User: My target is a prophage protein, and I have a 74-residue minibinder for it. What is the site like?

Target: MSKSNLIAFRLPVELQALFNEAVSASGGDKSSWIISAIKEKLNRPESNPDVRMLSLVERLESAAASLIAGKADIPPHAYNEPAIIAVVNQVLSEGIDNGRIIAERINEAGYQTKAGKAWDKDIYSAWKRHKDIAGNLIS

Starting binder: SVFSAVRPLLRNKAFRRFLRKNKNKKAVKLFRRLIRRFRRLVRKGEAYSKRIMRVLRKIIKVLKKLKKIIRRNQ

Co-folded model of the target and the binder:
Amino acid sequence: MSKSNLIAFRLPVELQALFNEAVSASGGDKSSWIISAIKEKLNRPESNPDVRMLSLVERLESAAASLIAGKADIPPHAYNEPAIIAVVNQVLSEGIDNGRIIAERINEAGYQTKAGKAWDKDIYSAWKRHKDIAGNLIS
Amino acid sequence: SVFSAVRPLLRNKAFRRFLRKNKNKKAVKLFRRLIRRFRRLVRKGEAYSKRIMRVLRKIIKVLKKLKKIIRRNQ
Repeated sequence: MSKSNLIAFRLPVELQALFNEAVSASGGDKSSWIISAIKEKLNRPESNPDVRMLSLVERLESAAASLIAGKADIPPHAYNEPAIIAVVNQVLSEGIDNGRIIAERINEAGYQTKAGKAWDKDIYSAWKRHKDIAGNLIS
Repeated sequence: SVFSAVRPLLRNKAFRRFLRKNKNKKAVKLFRRLIRRFRRLVRKGEAYSKRIMRVLRKIIKVLKKLKKIIRRNQ
């Protein structure tokens, strides 16, 4: 038969009256009140890794279902320089200055090159060297 | 969007640990193959193609299986 852990701590003096009052108002005992508070804290997404993991899985599932439902209405975007600059600046603002990642983000946004092709690291590198482009990118 | 949902999931420590712990399960192997195909299609400029939509339908099915496995371990 396995036993649960016994956890002991000193309740700070300044909290004792408030704690006793809260337990009394709840109609339970000190142990049940504390266990309830622990459960509540563990169920917050920021405090419970398994709850956060499940919420991320469900977010992906929902986003994929939404995209599938609307797919007939999403053609590839032709080259659009201001929009592509905005995508690049967003990635740079995230602290990411990696040409492979940036090219991937432009492809995710659905924009093509002037030649109607997908972006890659080399295309991005050449593209950003143009004077008019470089002047509009954050550094 | 799908892309902004995929990245946080794949970077999540608990999810990466789950994938490692369950690496031999068919659902985990399939999920990894589908994510690789999804990323490859994006790199080829097929972010909204019929082909990526077929991959996403399969990803949805495998995510439901992964959720069942995750919930059994809670």

Advisor: The site follows a target helix from P49 to I68, mixing hydrophobic and charged residues, and extends to a patch around E108. All structures and binding effects here come from computation, not measurement.

User: Explain what L9V with F15V does to binding.

Advisor: It sharply impairs predicted binding. Binder L9 in helix 1 and F15 in helix 2 together cover target M53, L56 and V57. Valines may be too short for this surface, but the mutant cannot be placed reliably.

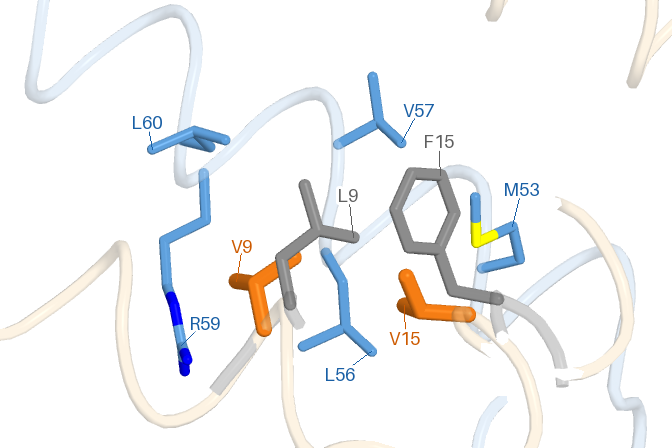
L9V and F15V near target M53, L56, V57, R59 and L60, with old side chains gray, new ones orange and target residues blue. These views use one predicted model apiece and draw its polar contacts as dashes; the text follows the consensus of the predictions, so the two can differ.

User: Should L9F with F15I go into affinity maturation?

Advisor: No, the pair is predicted to undermine binding. Binder F9 adds target L60, but binder A5 and V6 lose it, and I15 gives up target V57. The larger ring may crowd its neighbours.

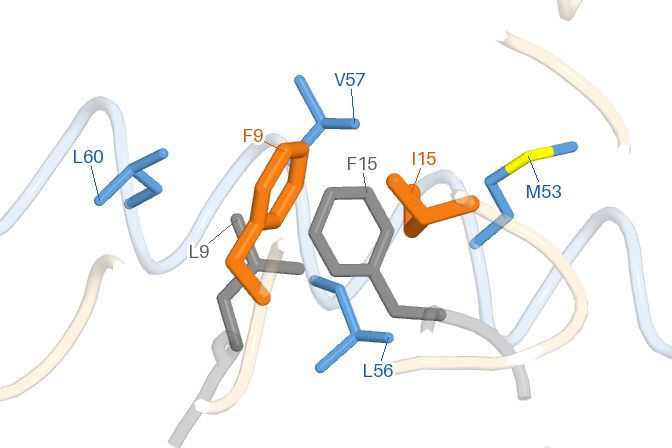
L9F and F15I beside target M53, L56, V57 and L60.

User: Would you expect N12K with L56M to help engagement?

Advisor: No, I expect them to hinder it. Binder loop residue 12 still touches target L56, but now puts positive charge near target R52, probably unfavourably. In helix 4, methionine keeps leucine's contacts with target A64 and I68.

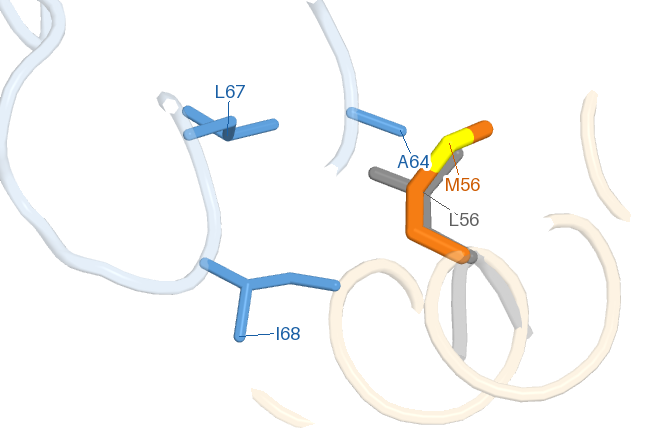
L56M beside target A64, L67 and I68.

User: Do F3R and I60F leave binding intact?

Advisor: No, modelled binding drops. Binder position 3 trades packing against target E108 for a salt bridge to E104. Binder F60 adds target E61 and I68 to A64 and A65, so extra contacts do not guarantee improvement.

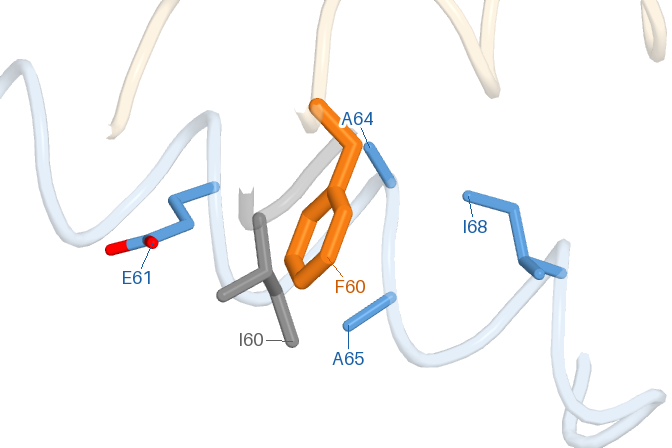
I60F beside target E61, A64, A65 and I68.

User: Do P8E and R71K make this a weaker binder?

Advisor: No, a stronger one by prediction, and this mutant becomes the baseline. Binder P8 only grazes the target, whereas E8 forms salt bridges with target R52 and R59; glutamate may also suit helix 1 better. Binder position 71 swaps a bridge to target E58 for packing against L54. Neither change is tested alone.

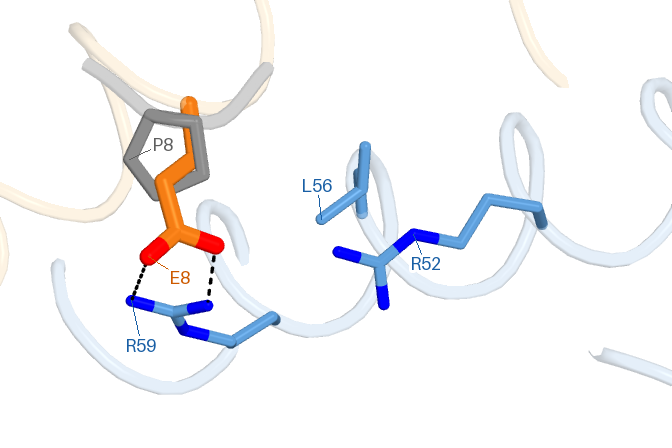
P8E beside target R52, L56 and R59.

User: Explain what N12M with Q74I does.

Advisor: It enhances predicted binding, so both changes join the baseline. Binder N12 reaches only target L56, while M12 also covers P49, R52 and M53. At the binder's tail, isoleucine rests against target D50 and V51, where glutamine only brushes D50 and L54. Added nonpolar packing at either position may explain the gain.

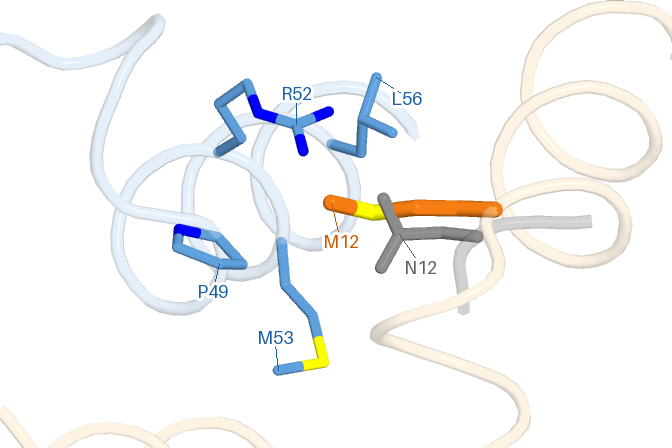
N12M beside target P49, R52, M53 and L56.

User: Should E8S and I70V be carried forward?

Advisor: They are optional; computed binding is about the same, and the baseline stays. Binder S8 loses the bridge to target R59, while V70 in helix 4 keeps target M53 and adds L54. The effects may be small or may cancel.

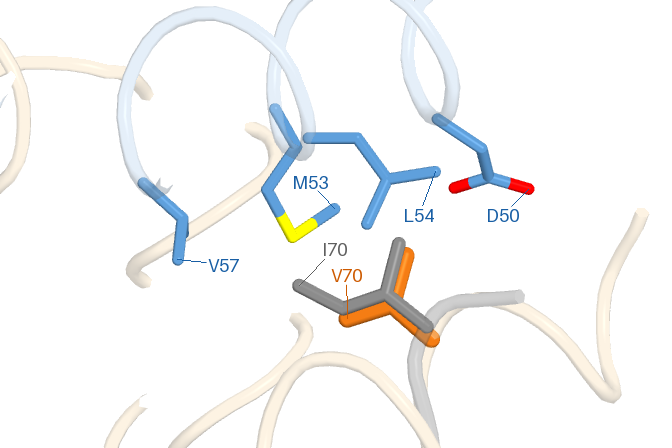
I70V beside target D50, M53, L54 and V57.

User: Would R7N with I74Q help the binder engage?

Advisor: No, the pair is expected to hinder it greatly. Binder R7 bridges to target E108 despite the positive R105 nearby, while N7 has no stable contact. Binder Q74 keeps target D50 but loses V51. Elsewhere, binder Y48 loses its backbone hydrogen bond to target I74.

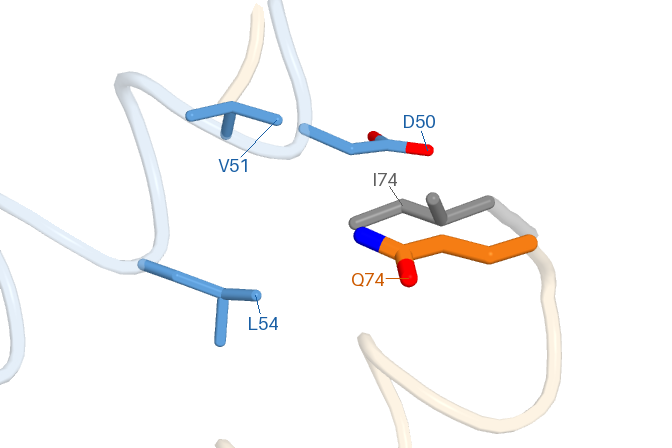
I74Q beside target D50, V51 and L54.

User: Does binding survive S1D with Y48S?

Advisor: It is severely impaired in the model, and the binder shifts. Binder position 1 skims target A63 either way. Binder loop residue Y48 lies against target L67, K71 and G110 and hydrogen-bonds to the backbone of target I74 and E108. Serine holds none of these, suggesting that the ring is an anchor.

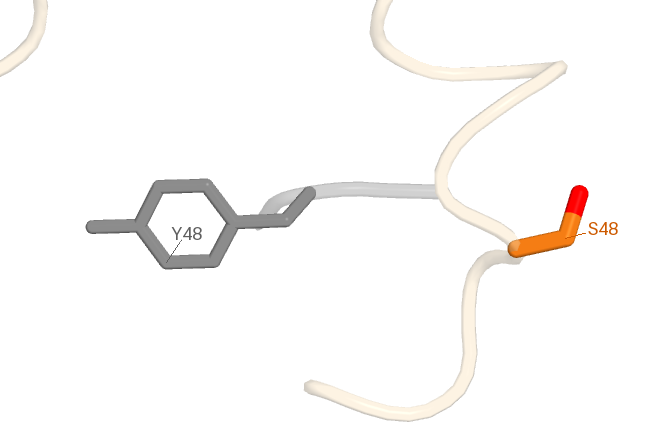
Y48S, with the old binder laid onto the new pose and no target residue close enough to draw.

User: Do L9F and G45P weaken the binder?

Advisor: Yes, predicted binding is much weaker. Binder F9 again adds target L60 to L56 and V57. Binder G45 lightly touches target P76 and A118, whereas proline has no lasting contact and may strain the loop. Either change could be responsible.

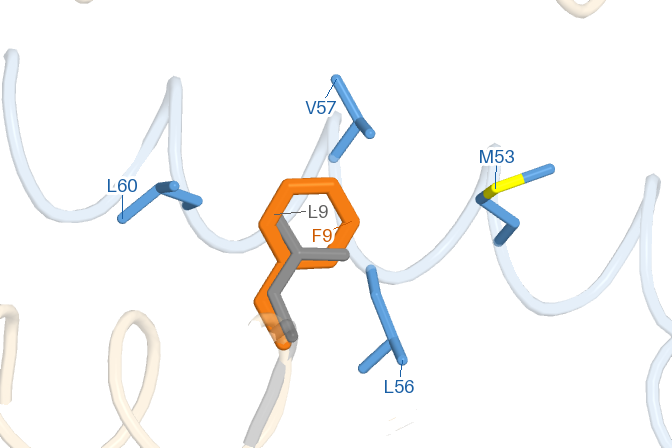
L9F near target M53, L56, V57 and L60, with the old binder laid onto the new pose.

User: Explain the effect of A47L with K71R.

Advisor: Computed binding falls steeply. Binder R71 regains the bridge to target E58, and L47 presses on target N107, which alanine only grazes. However, neighbouring binder Y48 loses its hydrogen bonds, so bulk may disturb this loop.

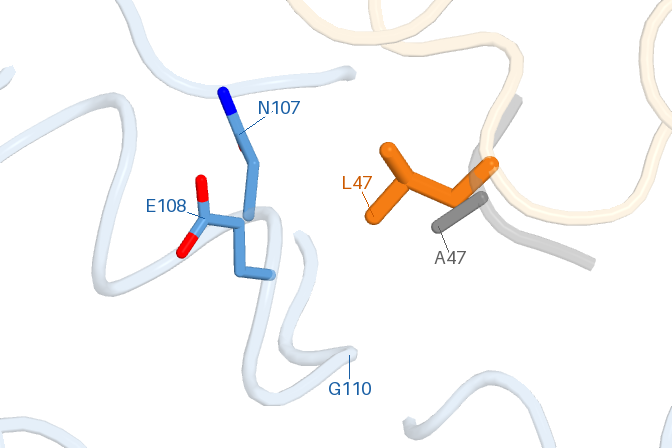
A47L beside target N107, E108 and G110.

User: Do M53K and I74Q belong in affinity maturation?

Advisor: They are optional; predicted binding hardly moves, so the baseline stands. Binder K53 in helix 4 keeps methionine's contacts with target L67 and I68, though not K71. Binder Q74 again loses target V51, which seems tolerable here.

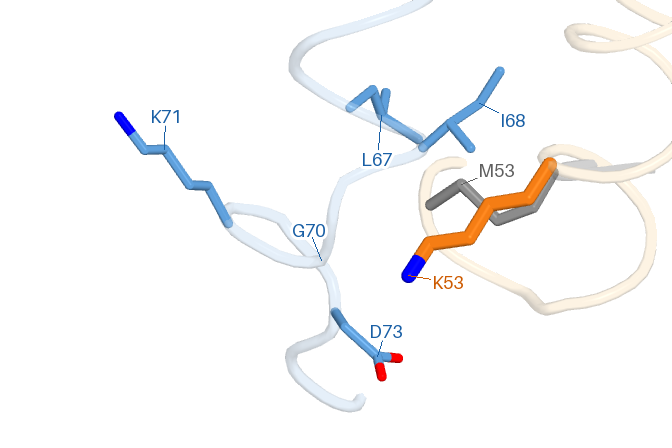
M53K beside target L67, I68, G70, K71 and D73.

User: Would you expect R43S with K44L to help?

Advisor: No, modelled engagement is far poorer, with no dependable placement. These binder residues in helix 3 only skim the target around A118, so their contacts do not explain the result.

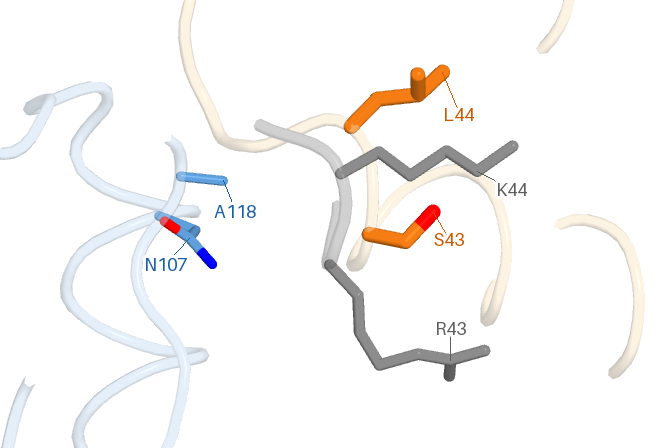
R43S and K44L near target N107 and A118, with the mutant laid onto the earlier pose.

User: Do A47N and R57M leave binding intact?

Advisor: No, they are predicted to impair it badly. Binder position 57 touches target I68 either way. Binder N47, like leucine, settles against target N107 while binder Y48 loses its bond to target I74, again hinting that this loop has little room.

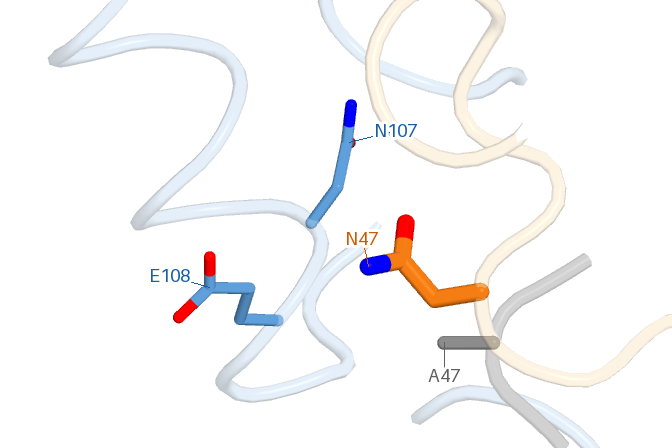
A47N beside target N107 and E108.

User: Is the binder weaker with M12L and V42E?

Advisor: Yes, far weaker in the predictions. Binder L12 keeps methionine's partners except target P49. Binder V42 in helix 3 rests against target E108, whereas glutamate makes no stable contact, possibly because the acids repel.

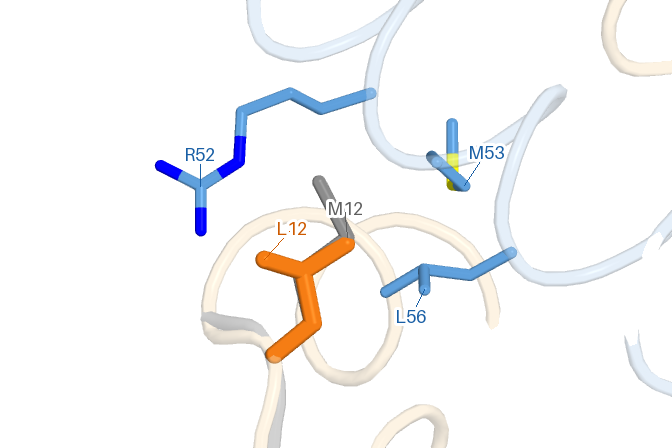
M12L near target R52, M53 and L56, with the old binder laid onto the new pose.

User: Explain what M12Q with K44I does.

Advisor: It greatly reduces expected binding. Binder Q12 only brushes target L56, giving up methionine's broad packing, perhaps because it is more polar. Binder I44 loses lysine's faint contact with target A118.

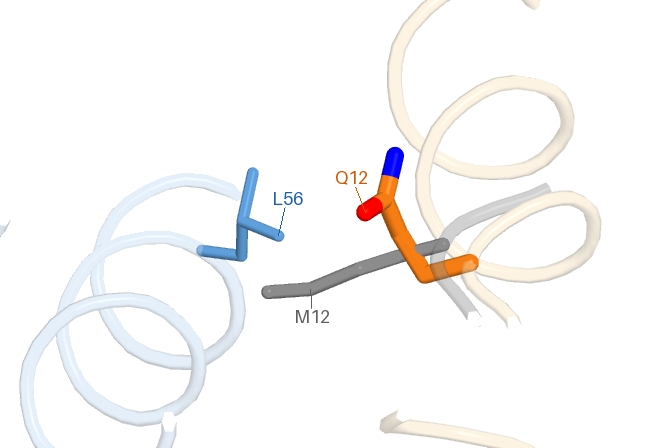
M12Q near target L56, with the old binder laid onto the new pose.

User: Should F3Y and E8L go forward?

Advisor: No, they heavily undermine modelled binding. Binder Y3 still meets target E108, but L8 loses the bridge to target R59, and binder M12 loses target L56. The E8S mutant tolerates losing that bridge, so that alone is an unlikely explanation.

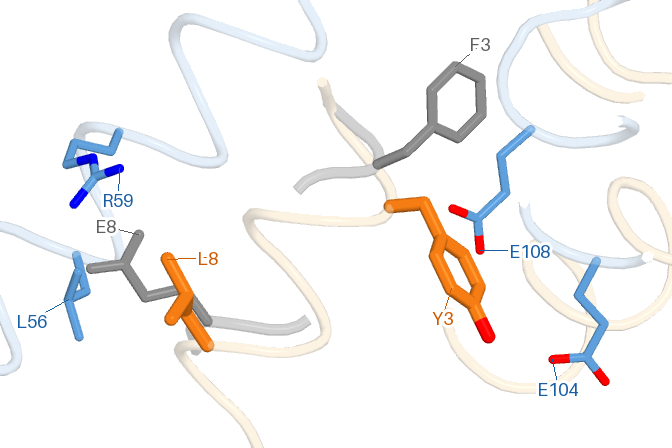
F3Y and E8L beside target L56, R59, E104 and E108.

User: Which design is best overall, and what does this target want?

Advisor: The best predicted binder carries P8E, N12M, R71K and Q74I: SVFSAVRELLRMKAFRRFLRKNKNKKAVKLFRRLIRRFRRLVRKGEAYSKRIMRVLRKIIKVLKKLKKIIKRNI

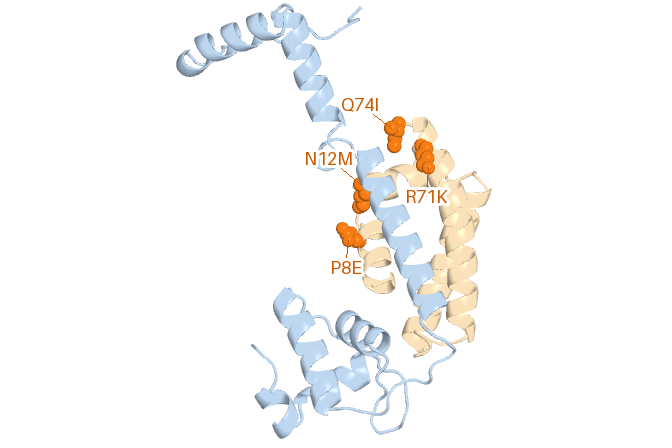
The final complex, with the target pale blue, the binder pale orange and side chains that differ from the start as orange spheres.

The predictions favor hydrophobic cover along the target helix, from binder L9, M12, F15, L56, I60 and L63. Around target E108, they favor binder Y48 for packing and hydrogen bonds, R7 for opposite charge, a nonpolar V42 and a small A47. Binder E8 complements target R59, though serine can be tolerated, and binder positions 53, 70 and 74 allow some variation.

Because changes come in pairs, these preferences are inferences. On the binder, the predictions argue against shrinking 9 and 15 together, phenylalanine at 9, polar residues at 12, acid at 42, bulk at 47, losing the ring at 48, and disturbing residues 43 to 45 despite their faint contacts.